Q: A glycine in one strand of this target, an archaeal disease resistance R13L4/SHOC-2-like LRR domain-containing protein, offers bare backbone to a 92-residue minibinder.

The target sequence is: MIESLEGLILRKNKLSKLPDSIGKLTHLKVLSVGDNNLEKIPNSIQNLINLRVLNISENPIYYMPEAVYSLPNLSEINVKGLILIEPIISKNNFRNKDIVIL

The starting binder is: DEESLEEIIELLKELGLDPSKLVMVVIENGEPKVYSLSDDGDMEEVPDLSATLEYDEEDGTYYLEFEDSDGDVFRTTIDEEELDSGIILFLN

Predicted structure:
């Protein structure tokens, strides 16, 4: 029945942080943690080499870690409503230059 | 597989979320099927829970709507890549 976990959706759960163990979910293609209270994304997210969609919208995240920019298969990222101090999210910062930034 | 599920359960506990509220929606033959976690840790199909998948042509986005047995409605967006045959886990 369950062959692999491909998506994890944790929207609106009042999460204050993501633990490093998120990086153990190496088969994930989708991670949605929008509308939480996250201030940062753990560096272990770089282990999600199959991740295609990342939604971190509507969180008080104030910087984008290099681990996110280095994701090899990331094709869509939702960054609406972040409060980044280091300001510019550009397609040129990502490994995949065809990434869709929402 | 069951190892990935166990890792998700441990993650939920680490986040302070109740794993017994884990719901898995699987798209089978174009239809959403809803499963919940039993006390034994097995996924069981839940026939009295409903899930719908709708397409919004203005946004180009699929919407998955899930109503649990308490009548609480959970709604999330689904990208085309998520519809390819993936397993989607939701928390209530």
């Amino acid at each position: 029945m369950i062959e692999s976990l491909e998506g994890l959706i944790l929207r609106k759960n009042k999460l204050s942080k993501l633990p490093d163990s998120i990086g153990k979910l190496t088969h994930l293609k989708v991670l949605s943690v929008g509308d939480n209270n996250l201030e940062k994304i753990p560096n272990s997210i770089q282990n999600l080499i199959n991740l295609r969609v990342l939604n971190i919208s509507e969180n008080p995240i104030y910087y984008m870690p290099e681990a996110v920019y280095s994701l090899p298969n990331l094709s869509e990222i939702n960054v609406k409503g972040l409060i980044l101090i280091e300001p510019i999210i550009s397609k040129n910062n990502f490994r995949n230059k065809d990434i869709v930034i929402l | 597989d069951e190892e990935s599920l166990e890792e998700i359960i441990e993650l939920l506990k680490e986040l302070g979320l109740d794993p017994s509220k884990l719901v898995m929606v699987v798209i089978e033959n174009g239809e959403p099927k809803v499963y919940s976690l039993s006390d034994d840790g097995d996924m069981e199909e839940v026939p009295d829970l409903s899930a719908t998948l709708e397409y919004d042509e203005e946004d180009g986005t699929y919407y998955l709507e899930f109503e649990d047995s308490d009548g609480d409605v959970f709604r999330t967006t689904i990208d085309e890549e998520e519809l390819d045959s993936g397993i989607i886990l939701f928390l209530n």

How do they meet?

A: The binder's terminal strand pairs with the backbone of target G7 and I9, while its first helix covers target L5, L8, P19 and I22. All structures and binding changes here are computed, and no measurement confirms them. Substituted positions are always the binder's, and the residues they touch are the target's.

Q: One candidate has M to V at position 24 and T to W at position 76. M24 rests on target I2, and T76 grazes R11. What happens?

A: The pair is predicted to be tolerated, leaving the starting design as the current lead. W76 reaches target I9 and V30, but V24 only brushes I2 and binder I88 leaves I9, so gains and losses may cancel.

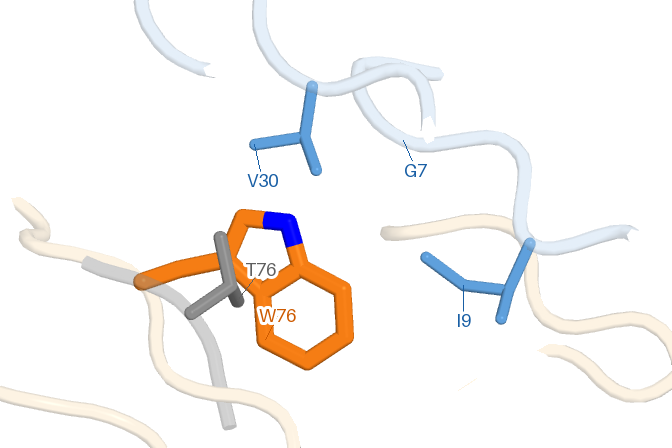
T to W at position 76 near target G7, I9 and V30, with the old binder overlaid on the new pose: old side chain gray, new orange, target residues blue. Throughout, dashed lines are the polar contacts of just the one model drawn; the text follows the consensus of the predictions, so the two can differ.

Q: What about S to R at position 4, L to Y at 12, E to D at 14 and L to H at 89? S4 touches target L5, L12 grazes L10, E14 contacts P19 and S21, and L89 lies against L5 and L8.

A: The modelled interface deteriorates sharply, and no reliable pose emerges. Polar histidine may suit the leucine patch poorly, but no single substitution can be blamed.

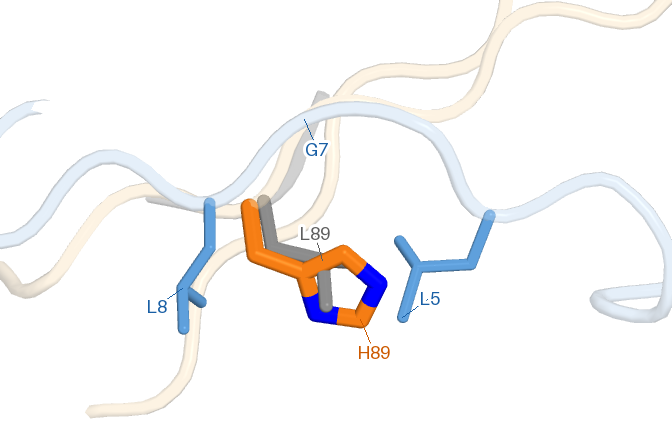
L to H at position 89, with target L5, G7 and L8.

Q: Suppose those same three residues become L to K at position 12, E to D at 14 and L to F at 89, alongside D to E at 79, which has no steady contact.

A: That is predicted to be damaging, again without a dependable pose. The shorter D14 might miss the hydrogen bond to target S21, though that is conjecture.

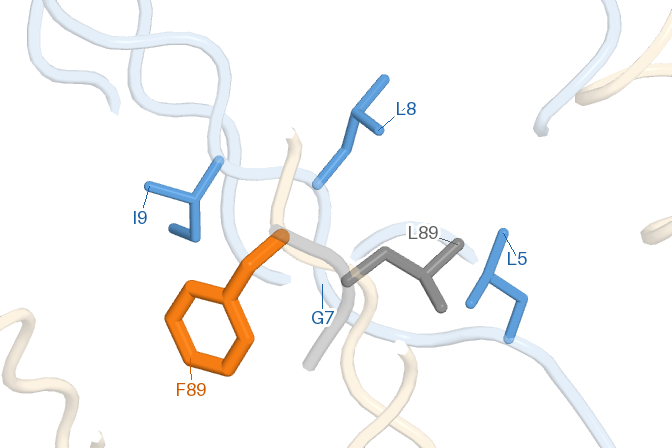
L to F at position 89, with target L5, G7, L8 and I9.

Q: And D to Y at position 1 with F to R at 90? D1 makes a backbone hydrogen bond to target E3, and F90 covers I9.

A: The modelled interface deteriorates. Y1 only skims target E6 and R90 only skims I9, so two contacts fade, which may explain it.

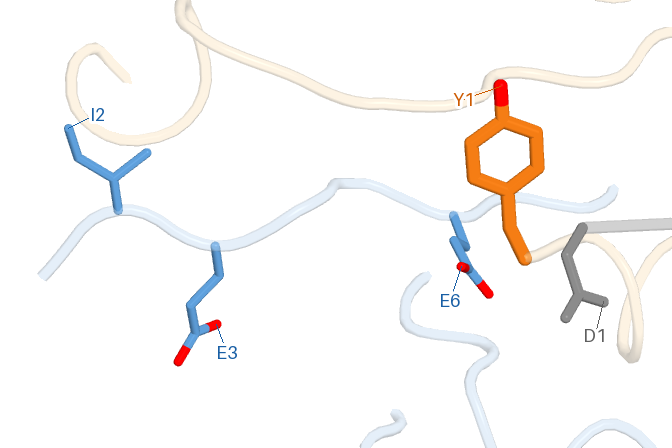
D to Y at position 1, with target I2, E3 and E6.

Q: Take E to R at position 28 and E to L at 82. E28 has no steady partner, and E82 sits on target V30.

A: The modelled interface improves greatly, and this becomes the current lead. R28 forms a salt bridge with target E3, while L82 contacts E6, G7 and V30. Removing two negative charges near an acidic stretch, and giving valine a nonpolar neighbor, probably helps, though their shares are unknown.

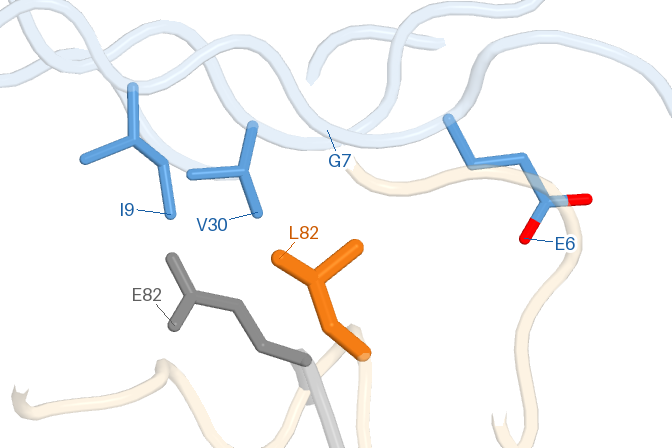
E to L at position 82, with target E6, G7, I9 and V30.

Q: On that background, how about D to S at position 1, G to A at 86, I to L at 87 and L to I at 89? D1 bonds to target E3, G86 bonds to E6, I87 lies along E3 to G7, and L89 covers L5 and L8.

A: The modelled interface is essentially unchanged, so the current lead stays. S1 loses its contact, and the strand pairing slides: A86 bonds to target E6 and G7, L87 and I89 meet I9, and binder I88 takes over L5 and L8. Keeping those leucines covered may be what matters.

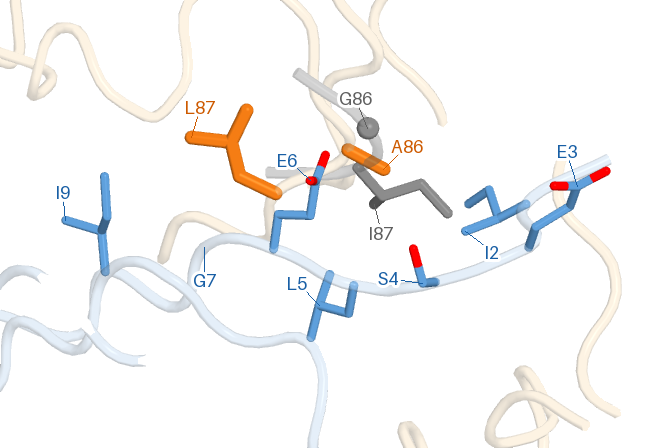
I to L at position 87 and G to A at 86, with target I2 through G7 and I9.

Q: What of L to Y at position 17 and L to F at 89? L17 touches target L10, N13 and L15, and L89 lies on L5 and L8 while pairing with G7 and I9.

A: They are predicted to be severely damaging. Y17 bonds to the backbone of target N13 but leaves L10, and F89 contacts only I9, losing its backbone bonds. The rings may fit these leucine surfaces poorly.

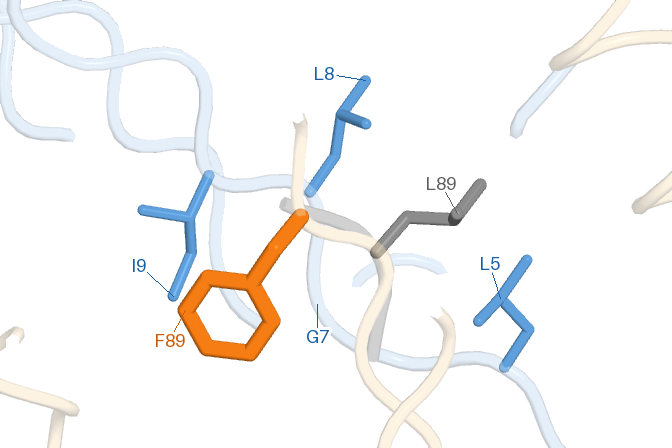
L to F at position 89, with target L5, G7, L8 and I9.

Q: Consider I to M at position 8 and E to Y at 14. I8 touches target L5, while E14 rests on P19 and hydrogen-bonds to S21.

A: Here the modelled interface deteriorates, although M8 reaches target L5, L8 and L25. Y14 trades the S21 bond for one to K17, and binder L15 leaves P19. Bulkier residues may disturb how the helix sits.

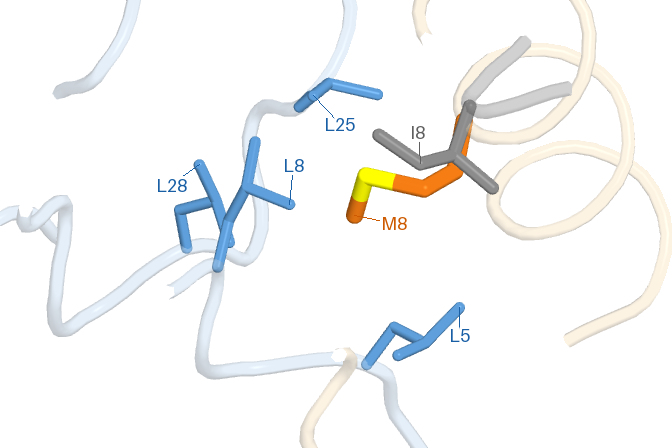
I to M at position 8, with target L5, L8, L25 and L28.

Q: How do D to L at position 1 and D to A at 79 fare? D1 bonds to target E3, and D79 touches V30 near the like-charged E76.

A: The prediction is that they are damaging. L1 merely grazes target E3, T26 and H27, and A79 grazes V30 and V53. Any relief of charge repulsion apparently fails to offset the changes.

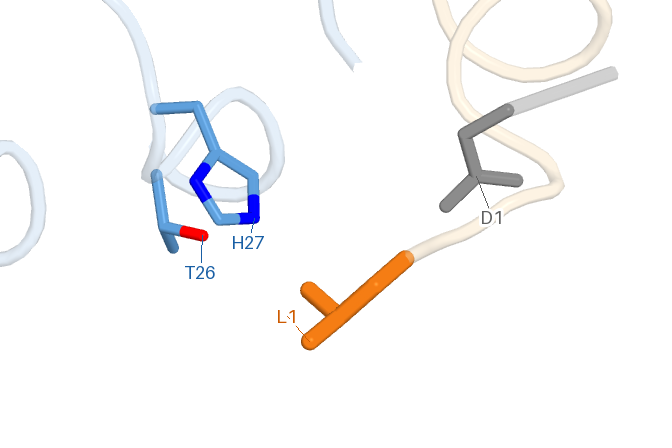
D to L at position 1 near target T26 and H27, with the old binder overlaid on the new pose.

Q: Now E to P at position 7, L to M at 17, S to W at 85 and I to R at 88? E7 touches target K24, L17 touches L10, N13 and L15, S85 touches E6, and I88 touches G7.

A: A large deterioration appears in the modelled interface. P7 only brushes target L25, M17 keeps just L15, and W85 stays on E6. R88 bonds to the E3 backbone and pairs with G7 and I9, but lies against nonpolar L5. That mismatch, or proline straining the helix, could be responsible.

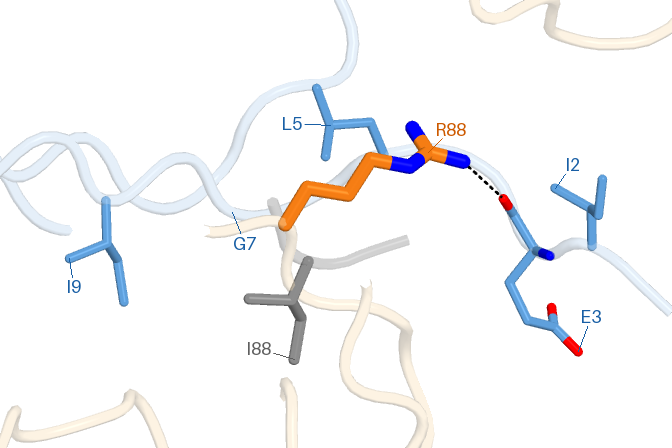
I to R at position 88, with target I2, E3, L5, G7 and I9.

Q: What follows from I to F at position 8 and I to Y at 87? I8 touches target L5, and I87 contacts E3, S4 and L5, with backbone bonds to S4, E6 and G7.

A: This is predicted to be very damaging. The pose shifts, with F8 against target L5, L8, L25 and L28, and Y87 on G7 and V30 without those backbone bonds. The added bulk seems to displace the binder.

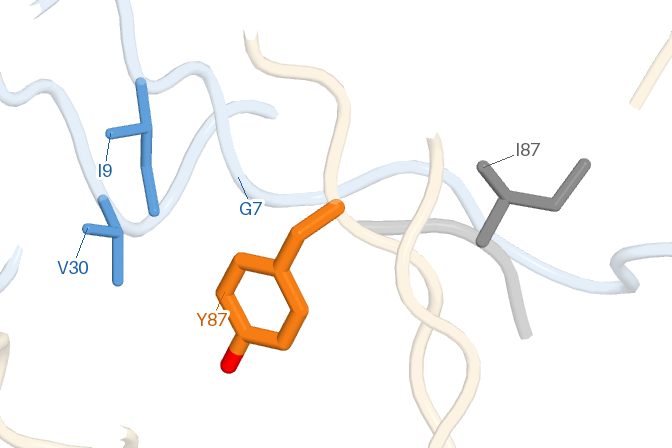
I to Y at position 87 near target G7, I9 and V30, with the old binder overlaid on the new pose.

Q: And D to S at position 79, where D79 meets target V30, with F to H at 90, where F90 meets I9?

A: Both together are predicted to be tolerated, without displacing the current lead. In a shifted pose, S79 skims target V30 and V53, and H90 moves to N13. Neither old side chain looks indispensable.

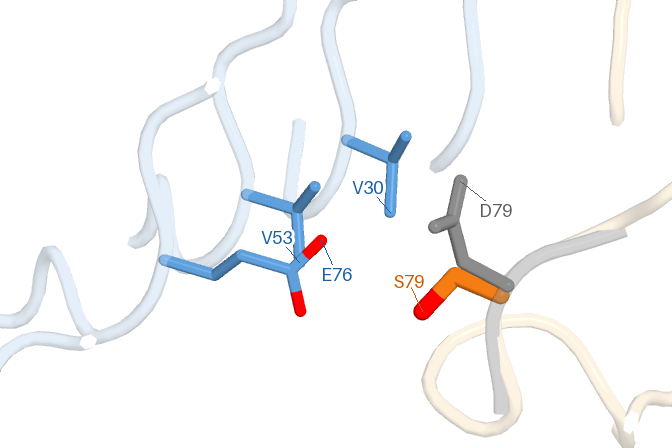
D to S at position 79, with target V30, V53 and E76.

Q: What about R to G at position 28 and I to V at 87? R28 holds the salt bridge to target E3, and I87 runs along E3 to G7.

A: The modelled interface deteriorates. G28 makes no steady contact, and V87 only grazes target L5 and G7. Losing either the charge pair or the strand contacts could account for it.

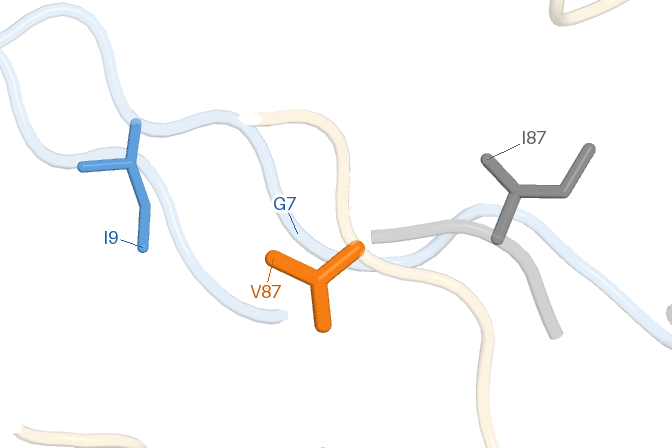
I to V at position 87 near target G7 and I9, with the old binder overlaid on the new pose.

Q: Take E to Y at position 7, E to W at 81, I to L at 87 and L to F at 91. E7 touches target K24, E81 forms a salt bridge with R52, I87 follows E3 to G7, and L91 pairs with I9.

A: The modelled interface holds level, and the current lead remains. Y7 bonds to the backbone of target S21, W81 rests on R52, L87 preserves the pairing, and F91 adds N13. These may offset the lost salt bridge and weaker helix packing.

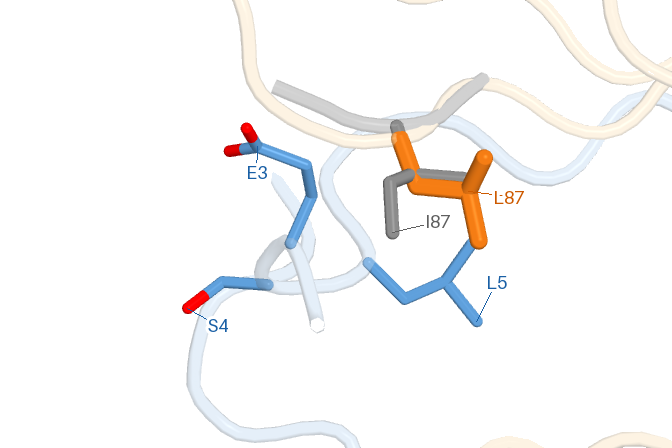
I to L at position 87, with target E3, S4 and L5.

Q: Starting from the same contacts, how do E to R at position 7 and I to R at 87 compare?

A: They are predicted to be damaging. R7 hardly reaches target K24 and L25. R87 keeps the pairing and bonds to the E3 backbone, but binder L89 leaves L5. Positive charge beside K24 or nonpolar L5 may be unfavorable.

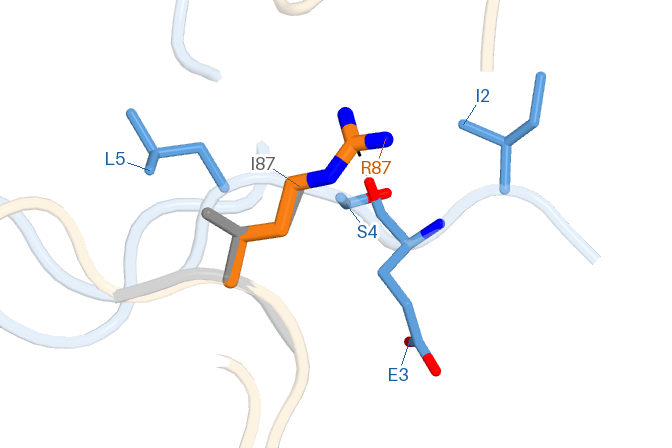
I to R at position 87, with target I2, E3, S4 and L5.

Q: Consider I to V at position 8, G to A at 86, I to M at 87 and F to P at 90. I8 touches target L5, G86 bonds to E6, I87 follows E3 to G7, and F90 covers I9.

A: The set is predicted to be advantageous and becomes the current lead. The pose shifts: V8 keeps target L5, A86 pairs with E6 and G7, M87 rests on G7, and P90 skims I9 and N13. Binder I88 now covers L5 and L8. A similar slide earlier brings no gain, so the smaller V8 or P90 may help it settle, but neither is tested alone.

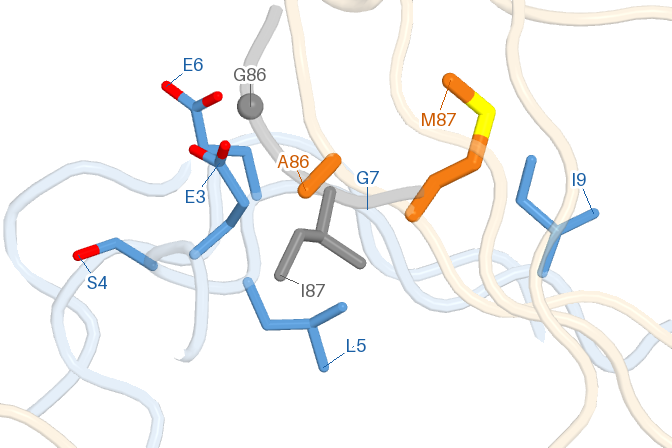
I to M at position 87 and G to A at 86, with target E3 through G7 and I9.

Q: From there, what of E to N at position 3, L to D at 15, V to L at 26 and D to S at 84? Binder E3 contacts target L5 and L25, binder L15 covers target L15, L18 and P19, V26 touches target E3, and D84 grazes E6.

A: They are predicted to be tolerated, and the current lead stands. The pose moves, N3 loses contact, and L26 and S84 barely reach the target. D15 hydrogen-bonds to target S16 and the K17 backbone, perhaps compensating for lost nonpolar packing.

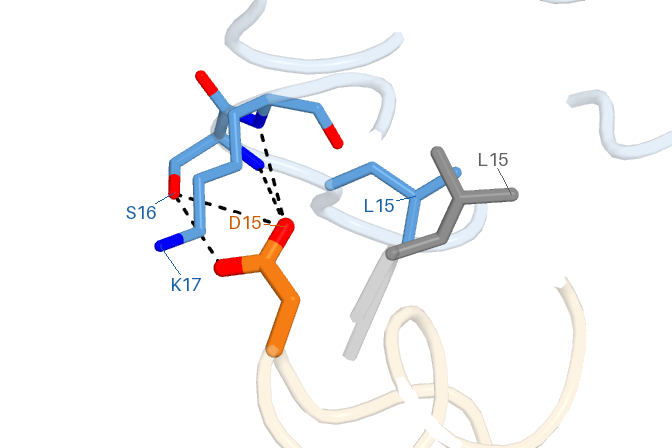
L to D at position 15 near target L15, S16 and K17, with the old binder overlaid on the new pose.

Q: And E to Q at position 2, R to E at 28, T to Y at 77 and M to Q at 87? E2 bonds to target S4, R28 pairs with E3, T77 has no steady partner, and M87 touches G7.

A: The modelled interface deteriorates heavily. Q87 still touches target G7, but Q2, E28 and Y77 make no steady contacts. Replacing the salt bridge with a like charge is a plausible cause, though not an isolated one.

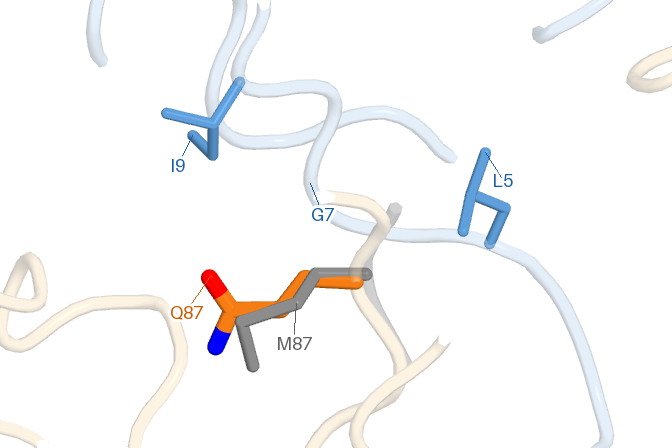
M to Q at position 87, with target L5, G7 and I9.

Q: Which design comes out best overall?

A: The one carrying V8, R28, L82, A86, M87 and P90, whose modelled interface is confident and greatly improved over the start.

Its sequence is: DEESLEEVIELLKELGLDPSKLVMVVIRNGEPKVYSLSDDGDMEEVPDLSATLEYDEEDGTYYLEFEDSDGDVFRTTIDEELLDSAMILPLN

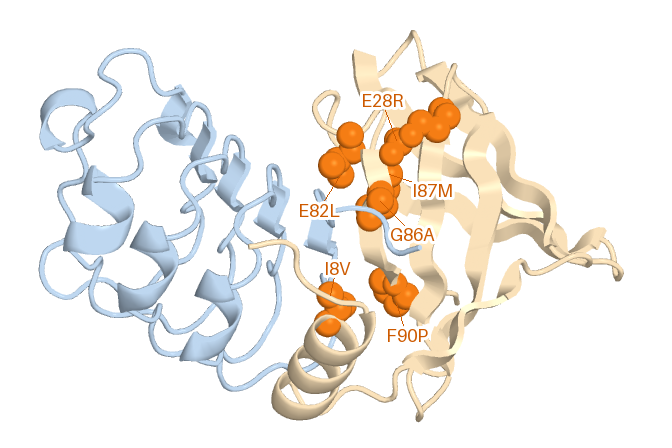
The whole final complex, with the target pale blue, the binder pale orange and side chains that differ from the start as orange spheres.

Q: What does this target want from a binder?

A: The predictions favor a strand that pairs with target E6, G7 and I9, with aliphatic side chains at binder positions 88 and 89 covering L5, L8 and I9. They favor arginine at 28 facing target E3, leucine at 82 beside V30, alanine at 86, and methionine, isoleucine or leucine at 87. Along the helix, they favor a compact nonpolar residue at 8, leucine at 11 and 17, and glutamate at 14 reaching target S21.

Since substitutions always come in groups, the warnings are tentative. The predictions disfavor rings at binder positions 8, 17, 87 and 89, arginine at 87 or 88, proline at 7, and giving up the positive charge at 28.